Engineer: A cysteine sits on a strand in this site, with proline-bearing loops nearby. The target is the ribonuclease VapC from Pseudomonadota, and the binder is an 88-residue minibinder.

The target sequence is: MGNEPVIVLDTHALVWWLTGGSALSHAAKQAIAEAAQEAPVVVSAISILEIVTAVRRGRLQFARLVERWLADAHLLPELCFAPVSAEIAQLAGSLGQELHGDPADRIIAATAIILGCSLVTADEKLRTCRALTTVW

The starting binder is: NKRPLTGKEKLAVRLGPAAFKDMMRARNILKGVRKILAKYAKAGKPLELARKDVEELAKNYEGEDRAKVFQYFERLKAEMEAEIAAAQ

The predicted pose of the binder on its target:
Amino acid sequence: MGNEPVIVLDTHALVWWLTGGSALSHAAKQAIAEAAQEAPVVVSAISILEIVTAVRRGRLQFARLVERWLADAHLLPELCFAPVSAEIAQLAGSLGQELHGDPADRIIAATAIILGCSLVTADEKLRTCRALTTVW
Amino acid sequence: NKRPLTGKEKLAVRLGPAAFKDMMRARNILKGVRKILAKYAKAGKPLELARKDVEELAKNYEGEDRAKVFQYFERLKAEMEAEIAAAQ
């Protein structure tokens, strides 16, 4: 029972996975494929905020409206959007000294910690966080 | 004297029991359809021939769940056909 396939993706990993996967590392592709077969691939609902914001600011572009892209993502049975609970938000606040900067990163990290699962991320700040087990 | 919760159980608590049950049911449907399609792919048969077995699977479901059987069949069939074409 030590191999629990539930994983959390950060926002970039989610976008790369759903847009063809070429930017994902080999280990990230493998972890996502394993989770998709047996357990949910989990993404924080905060990633929806990040995606919509990035599209509105011109930092991210899809071939279709972001609303349609997100609607399609919600229909994937492999993918679960985890709500940001009060417990997750409280832990995210406590991570501020170790994880400086964007609250979204702290919420994503807190989600992985509370679920007790690995975080798929290329972000070096997250990969060096001692509270996290990361895959890249 | 409780055992530690697994990642799935922790997720279920946060989604609520109904949402988790719905998620797991959808995932089970997807797995069933994938298994049928994999059988035909391994045999080198056109994947459209799997439709009859998928129709039989669908009899185990009602309403939206039955519709998901066919939605997932079309999605997975298209994905697998694209993978086969890319490998040629």

Analyst: That cysteine is the target's C80. Every structure and every verdict on binding here comes from computation rather than experiment. Each mutant is built on the template, meaning the best design so far, and compared with it.

Engineer: In helix 1, the binder's G7 only grazes the target's V6 and L115. What does G7D do?

Analyst: Predicted binding is sharply reduced, and the mutant has no reliable bound arrangement. A short, charged side chain may be costly beside those hydrophobic residues.

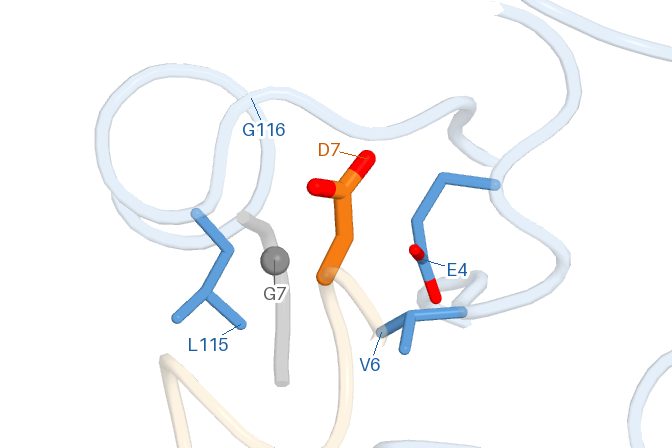
G7D is overlaid on the template's pose, with the old side chain gray, the new one orange and target residues E4, V6, L115 and G116 blue. Dashes in these pictures mark polar contacts in a single prediction; the text follows the consensus of the predictions, so the two can differ.

Engineer: Y72, in binder helix 4, rests against the target's P77. How about Y72W?

Analyst: It is predicted to be very damaging. The binder cannot be placed with confidence, perhaps because the larger ring does not fit against that proline.

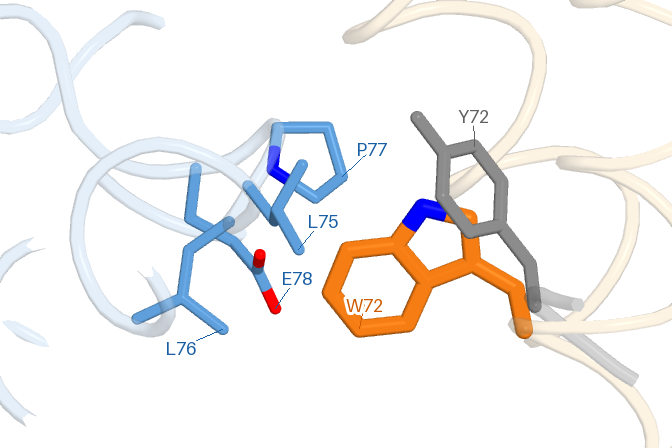
Y72W is overlaid on the template's pose near target residues L75 to E78.

Engineer: R27, in binder helix 2, hydrogen-bonds to the target backbone at A36 and A39 and touches A39 and P77. What happens with R27E?

Analyst: The modelled interaction gets much weaker, with no convincing docked position. Glutamate cannot donate hydrogen bonds to backbone carbonyls, and the target's nearby E38 and E78 probably repel it.

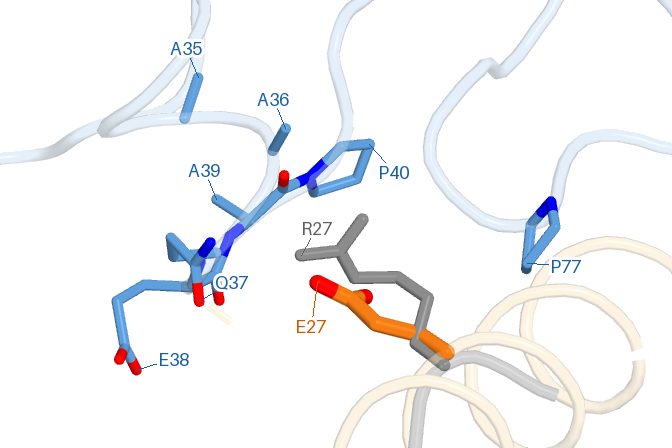
R27E is overlaid on the template's pose beside target residues A35 to P40 and P77.

Engineer: Back at the binder's G7, with its faint contact to target V6 and L115, what about G7Q?

Analyst: Predicted binding is improved, and this becomes the template. Q7 lies against the target's E4, V6 and C117 and hydrogen-bonds to the backbone of V6 and G116. Its neutral amide appears to bridge two loops that glycine cannot span.

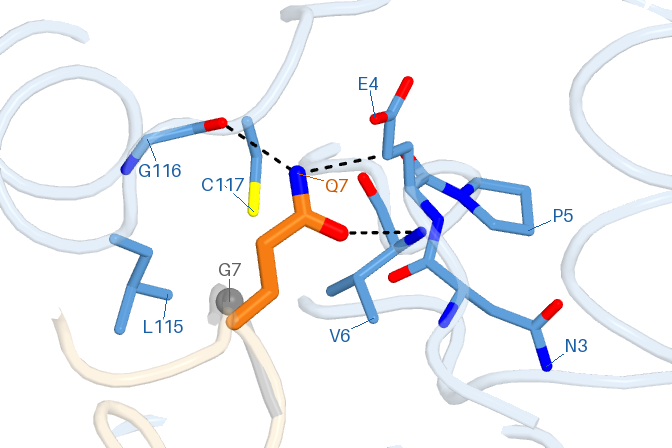
G7Q is shown with target residues E4, V6, G116 and C117.

Engineer: K10, in binder helix 1, leans on the target's L115. How does K10L fare?

Analyst: The modelled interaction gets far weaker, and no trustworthy complex emerges. Leucine could in principle pack there too, so the contacts do not explain the loss.

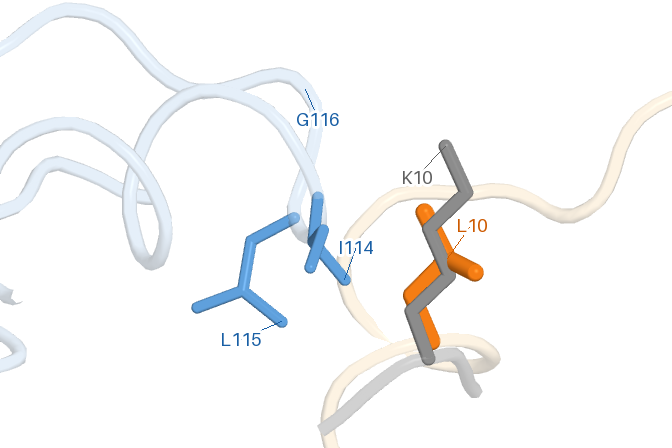
K10L is shown beside target residues I114, L115 and G116.

Engineer: In this template, binder R27 hydrogen-bonds to the target backbone at A35, A36 and A39 and touches A39, P40 and P77. What does R27F give?

Analyst: It is predicted to be highly advantageous, and joins G7Q in the template. The ring lies along the target from A36 through P40. Binder M24 now reaches target P40, binder L11 trades target P40 for L115, and binder R34 swaps a salt bridge with target E78 for a hydrogen bond to the A36 backbone. Binder R75 loses target L76. A flat, nonpolar face likely suits the end of this target helix, though the surrounding shifts may contribute.

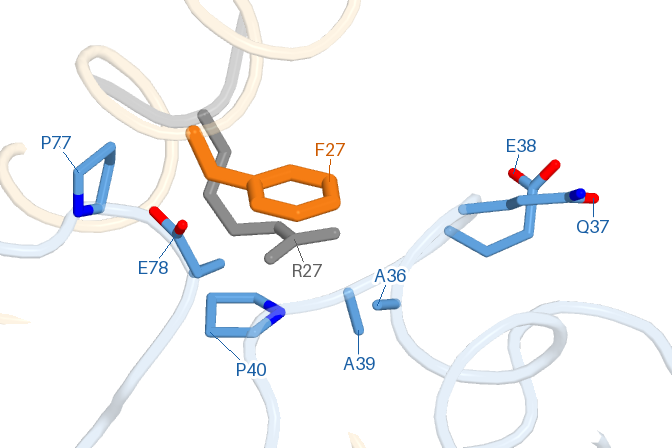
R27F is shown with target residues A36 to P40, P77 and E78.

Engineer: With binder F27 covering target A36 through P40, what does F27I do?

Analyst: Predicted binding is reduced. I27 touches only the target's P40 and E78, and the contacts just gained by binder M24 and R34 disappear. A short, branched side chain seems unable to cover the same surface.

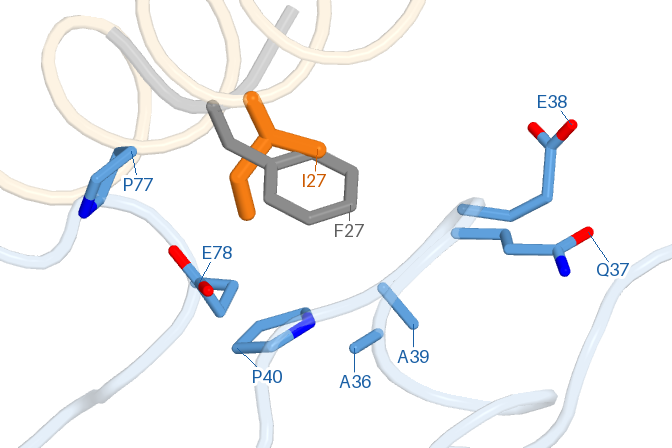
F27I is shown against target residues A36 to P40 and E78.

Engineer: L15, in binder helix 1, sits against the target's C80. And L15I?

Analyst: That is predicted to be tolerated, with no clear gain, so the template keeps leucine. I15 touches the target's C80 and P83, suggesting that either aliphatic shape serves.

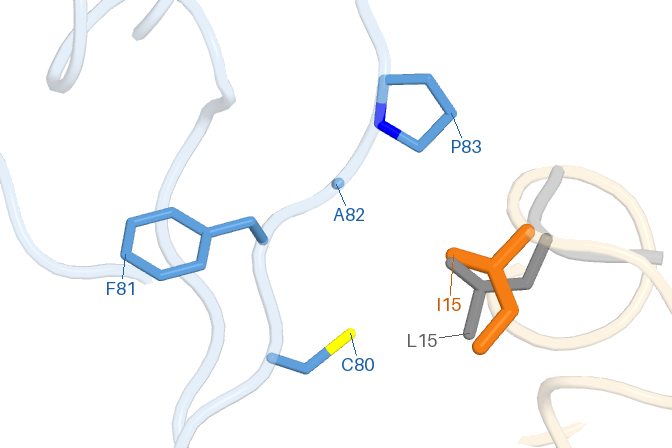
L15I is shown beside target residues C80 to P83.

Engineer: What if the binder's ring along target A36 through P40 takes a hydroxyl, as F27Y?

Analyst: The modelled interaction gets weaker. Y27 hydrogen-bonds to the target backbone from A36 through A39, but its packing narrows to E38, A39 and P40. Those bonds may not repay the cost of stripping water from the hydroxyl.

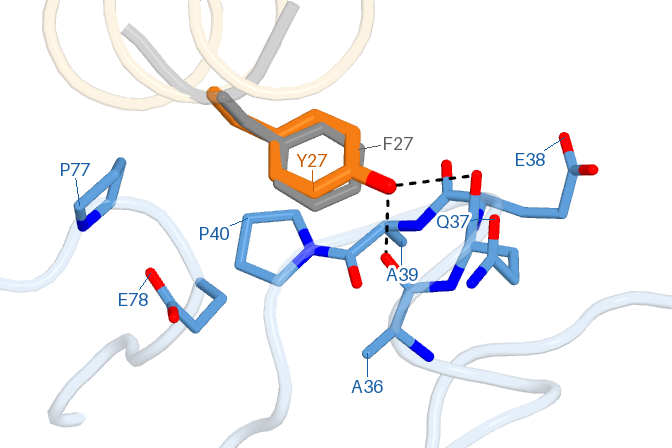
F27Y is shown with target residues A36 to P40.

Engineer: L11, in binder helix 1, nestles among the target's V42, C80 and L115. What comes of L11E?

Analyst: Predicted binding is greatly reduced. E11 touches only the target's P5, and binder Q7 loses its hydrogen bonds to target V6 and G116. The hydrophobic patch probably rejects the charge, unsettling the neighbouring contacts too.

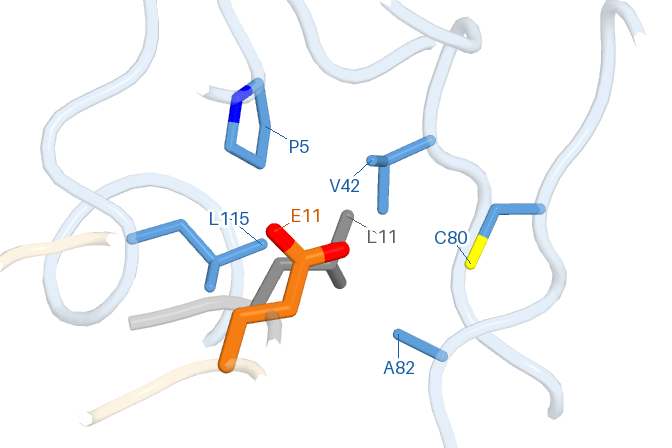
L11E is shown with target residues P5, V42, C80 and L115.

Engineer: F27H puts a different ring where the binder meets target A36 through P40. How does it compare?

Analyst: It is predicted to be damaging. H27 touches target E38, A39 and P40 and hydrogen-bonds to the A36 backbone, while binder R34 loses its own bond there. As with tyrosine, polar bonding seems a poor exchange for broad packing.

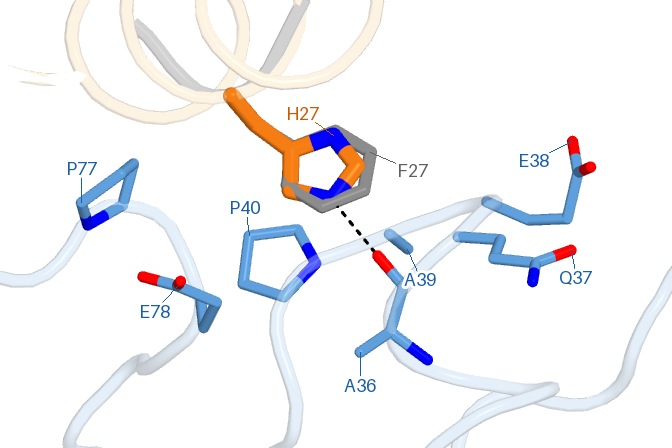
F27H is shown alongside target residues A36 to P40.

Engineer: Binder K10 still touches target L115. What does K10L do on the current template?

Analyst: Here too, the modelled interaction gets weaker. L10 keeps the contact with target L115, so packing offers no explanation. Lysine's charge may matter near this acidic site, but that is conjecture.

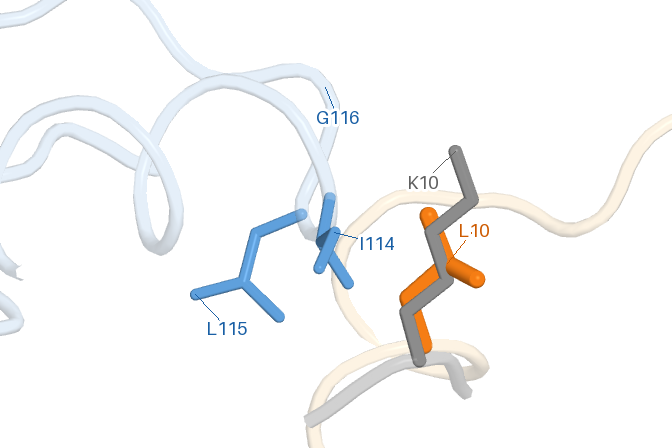
K10L is shown near target residues I114 to G116.

Engineer: R75, in binder helix 4, forms a salt bridge with the target's E78. What about R75G?

Analyst: Predicted binding is reduced. G75 makes no lasting contact with the target. The missing charge pair is the likely cause, and glycine may also loosen the helix.

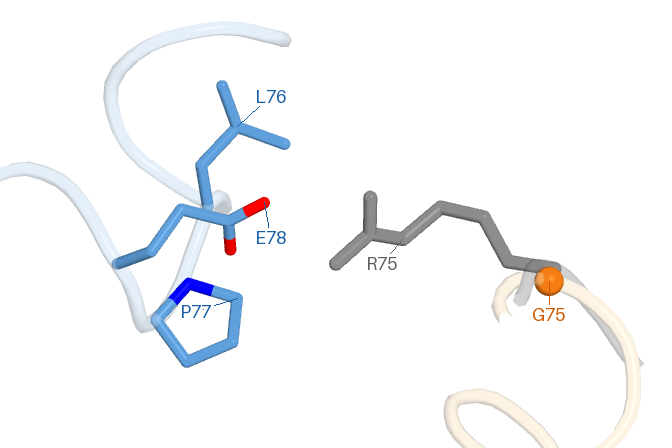
R75G is shown with target residues L76, P77 and E78.

Engineer: Binder Q7 hydrogen-bonds to the target backbone at V6 and G116 and touches V6 and C117. How does Q7L do?

Analyst: The mutation is predicted to be damaging. L7 meets target V6 and L115, but its side chain cannot hydrogen-bond. Among other shifts, binder K10 gains bonds to the target backbone at I114 and L115, while binder L11 and M24 lose target C80 and P40, respectively. Leucine's modest packing apparently cannot replace the amide's bridge.

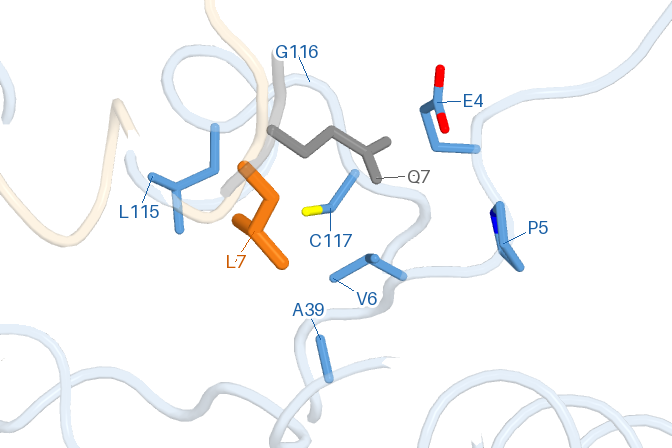
Q7L is shown with target residues V6, L115, G116 and C117.

Engineer: And Q7F, replacing that same binder glutamine between target V6 and G116?

Analyst: Predicted binding is essentially unchanged, so Q7 stays. F7 spreads over the target's V6, A39, V42, L115 and C117. Binder K10 gains a bond to the target's I114 backbone and binder F27 reaches target E78, while binder L11 loses target L115. The ring's wider coverage may offset the lost hydrogen bonds where leucine's cannot.

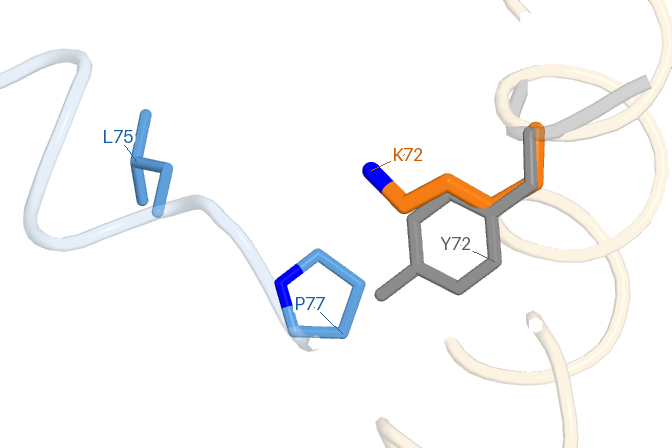
Y72K is shown with target residues L75 and P77.

Engineer: Binder F27 spans target A36 through P40. What is the effect of F27M?

Analyst: The modelled interaction gets weaker. M27 touches target A39, P77 and E78 instead, and binder M24 and R34 lose their holds on target P40 and A36. With isoleucine, this suggests that hydrophobicity alone cannot match the flat ring.

Engineer: Binder Y72 lies against the target's P77. What does Y72K do?

Analyst: Predicted binding is severely reduced. K72 still touches target P77, and binder Q7 adds target P5, so the contacts alone do not account for it. Since tryptophan also fares badly, the proline may favor a ring of tyrosine's size.

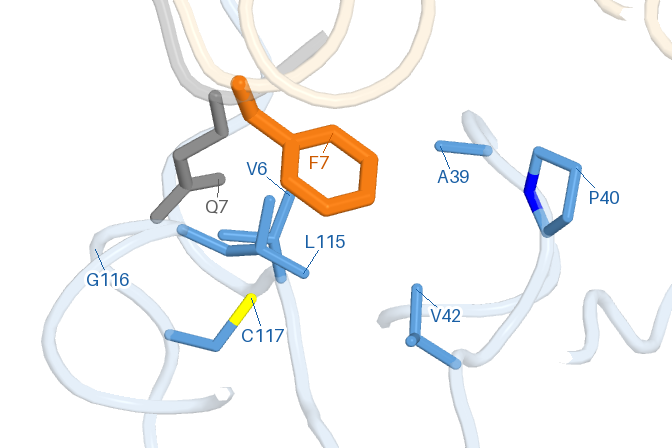
Q7F is shown among target residues V6, A39, V42, L115 and C117.



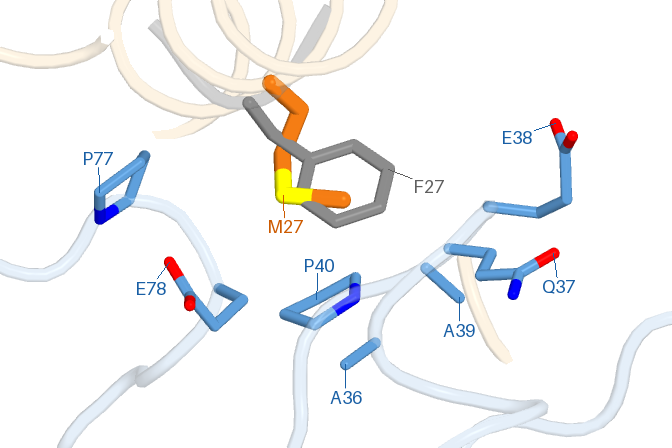
F27M is shown with target residues A36 to P40, P77 and E78.

Engineer: R14, in binder helix 1, makes a salt bridge with the target's E87. What happens with R14L?

Analyst: The modelled interaction gets stronger, and the mutation is kept. L14 settles against the target's P83, I88 and L115. Binder L15 gains target P83 and the binder's Q7 backbone bonds to target E4, while binder L11 loses target C80. Covering this hydrophobic patch is probably worth more than a salt bridge competing with water.

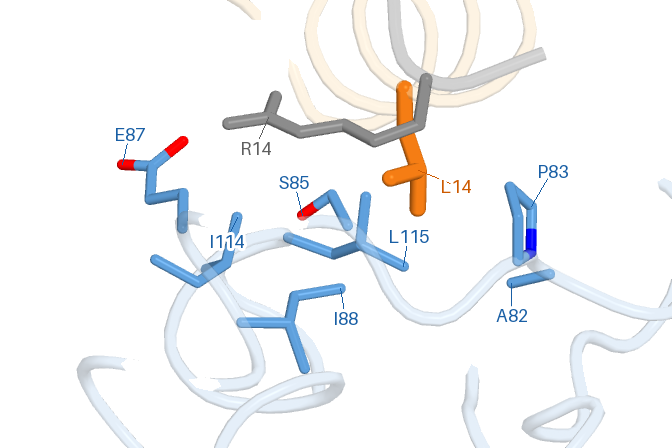
R14L is shown with target residues P83, E87, I88 and L115.

Engineer: Which design comes out best overall?

Analyst: It is G7Q/R14L/R27F, with a confidently modelled interface and predicted binding much improved over the start.

Its sequence is: NKRPLTQKEKLAVLLGPAAFKDMMRAFNILKGVRKILAKYAKAGKPLELARKDVEELAKNYEGEDRAKVFQYFERLKAEMEAEIAAAQ

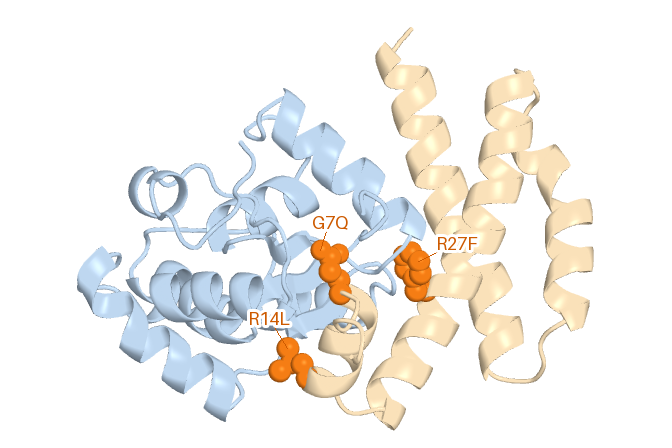
The final complex shows the target in pale blue and the binder in pale orange, with side chains that differ from the start as orange spheres.

Engineer: So what does this target want from a binder?

Analyst: The predictions favor phenylalanine at binder position 27, lying along target A36 through P40. They favor aliphatic side chains at binder positions 11, 14 and 15, covering the target's V42, C80, P83, I88 and L115. Binder position 7 suits either glutamine, which bonds to the target backbone, or phenylalanine, which packs broadly. Around these, they favor keeping the binder's K10, its Y72 on target P77 and its R75 paired with target E78.

The largest predicted losses come from acidic residues at binder positions 7, 11 or 27, tryptophan or lysine at 72 and, in one template, leucine at 10. Milder changes to avoid are leucine at 7, glycine at 75, and trading F27 for a more polar ring or a nonaromatic hydrophobic side chain.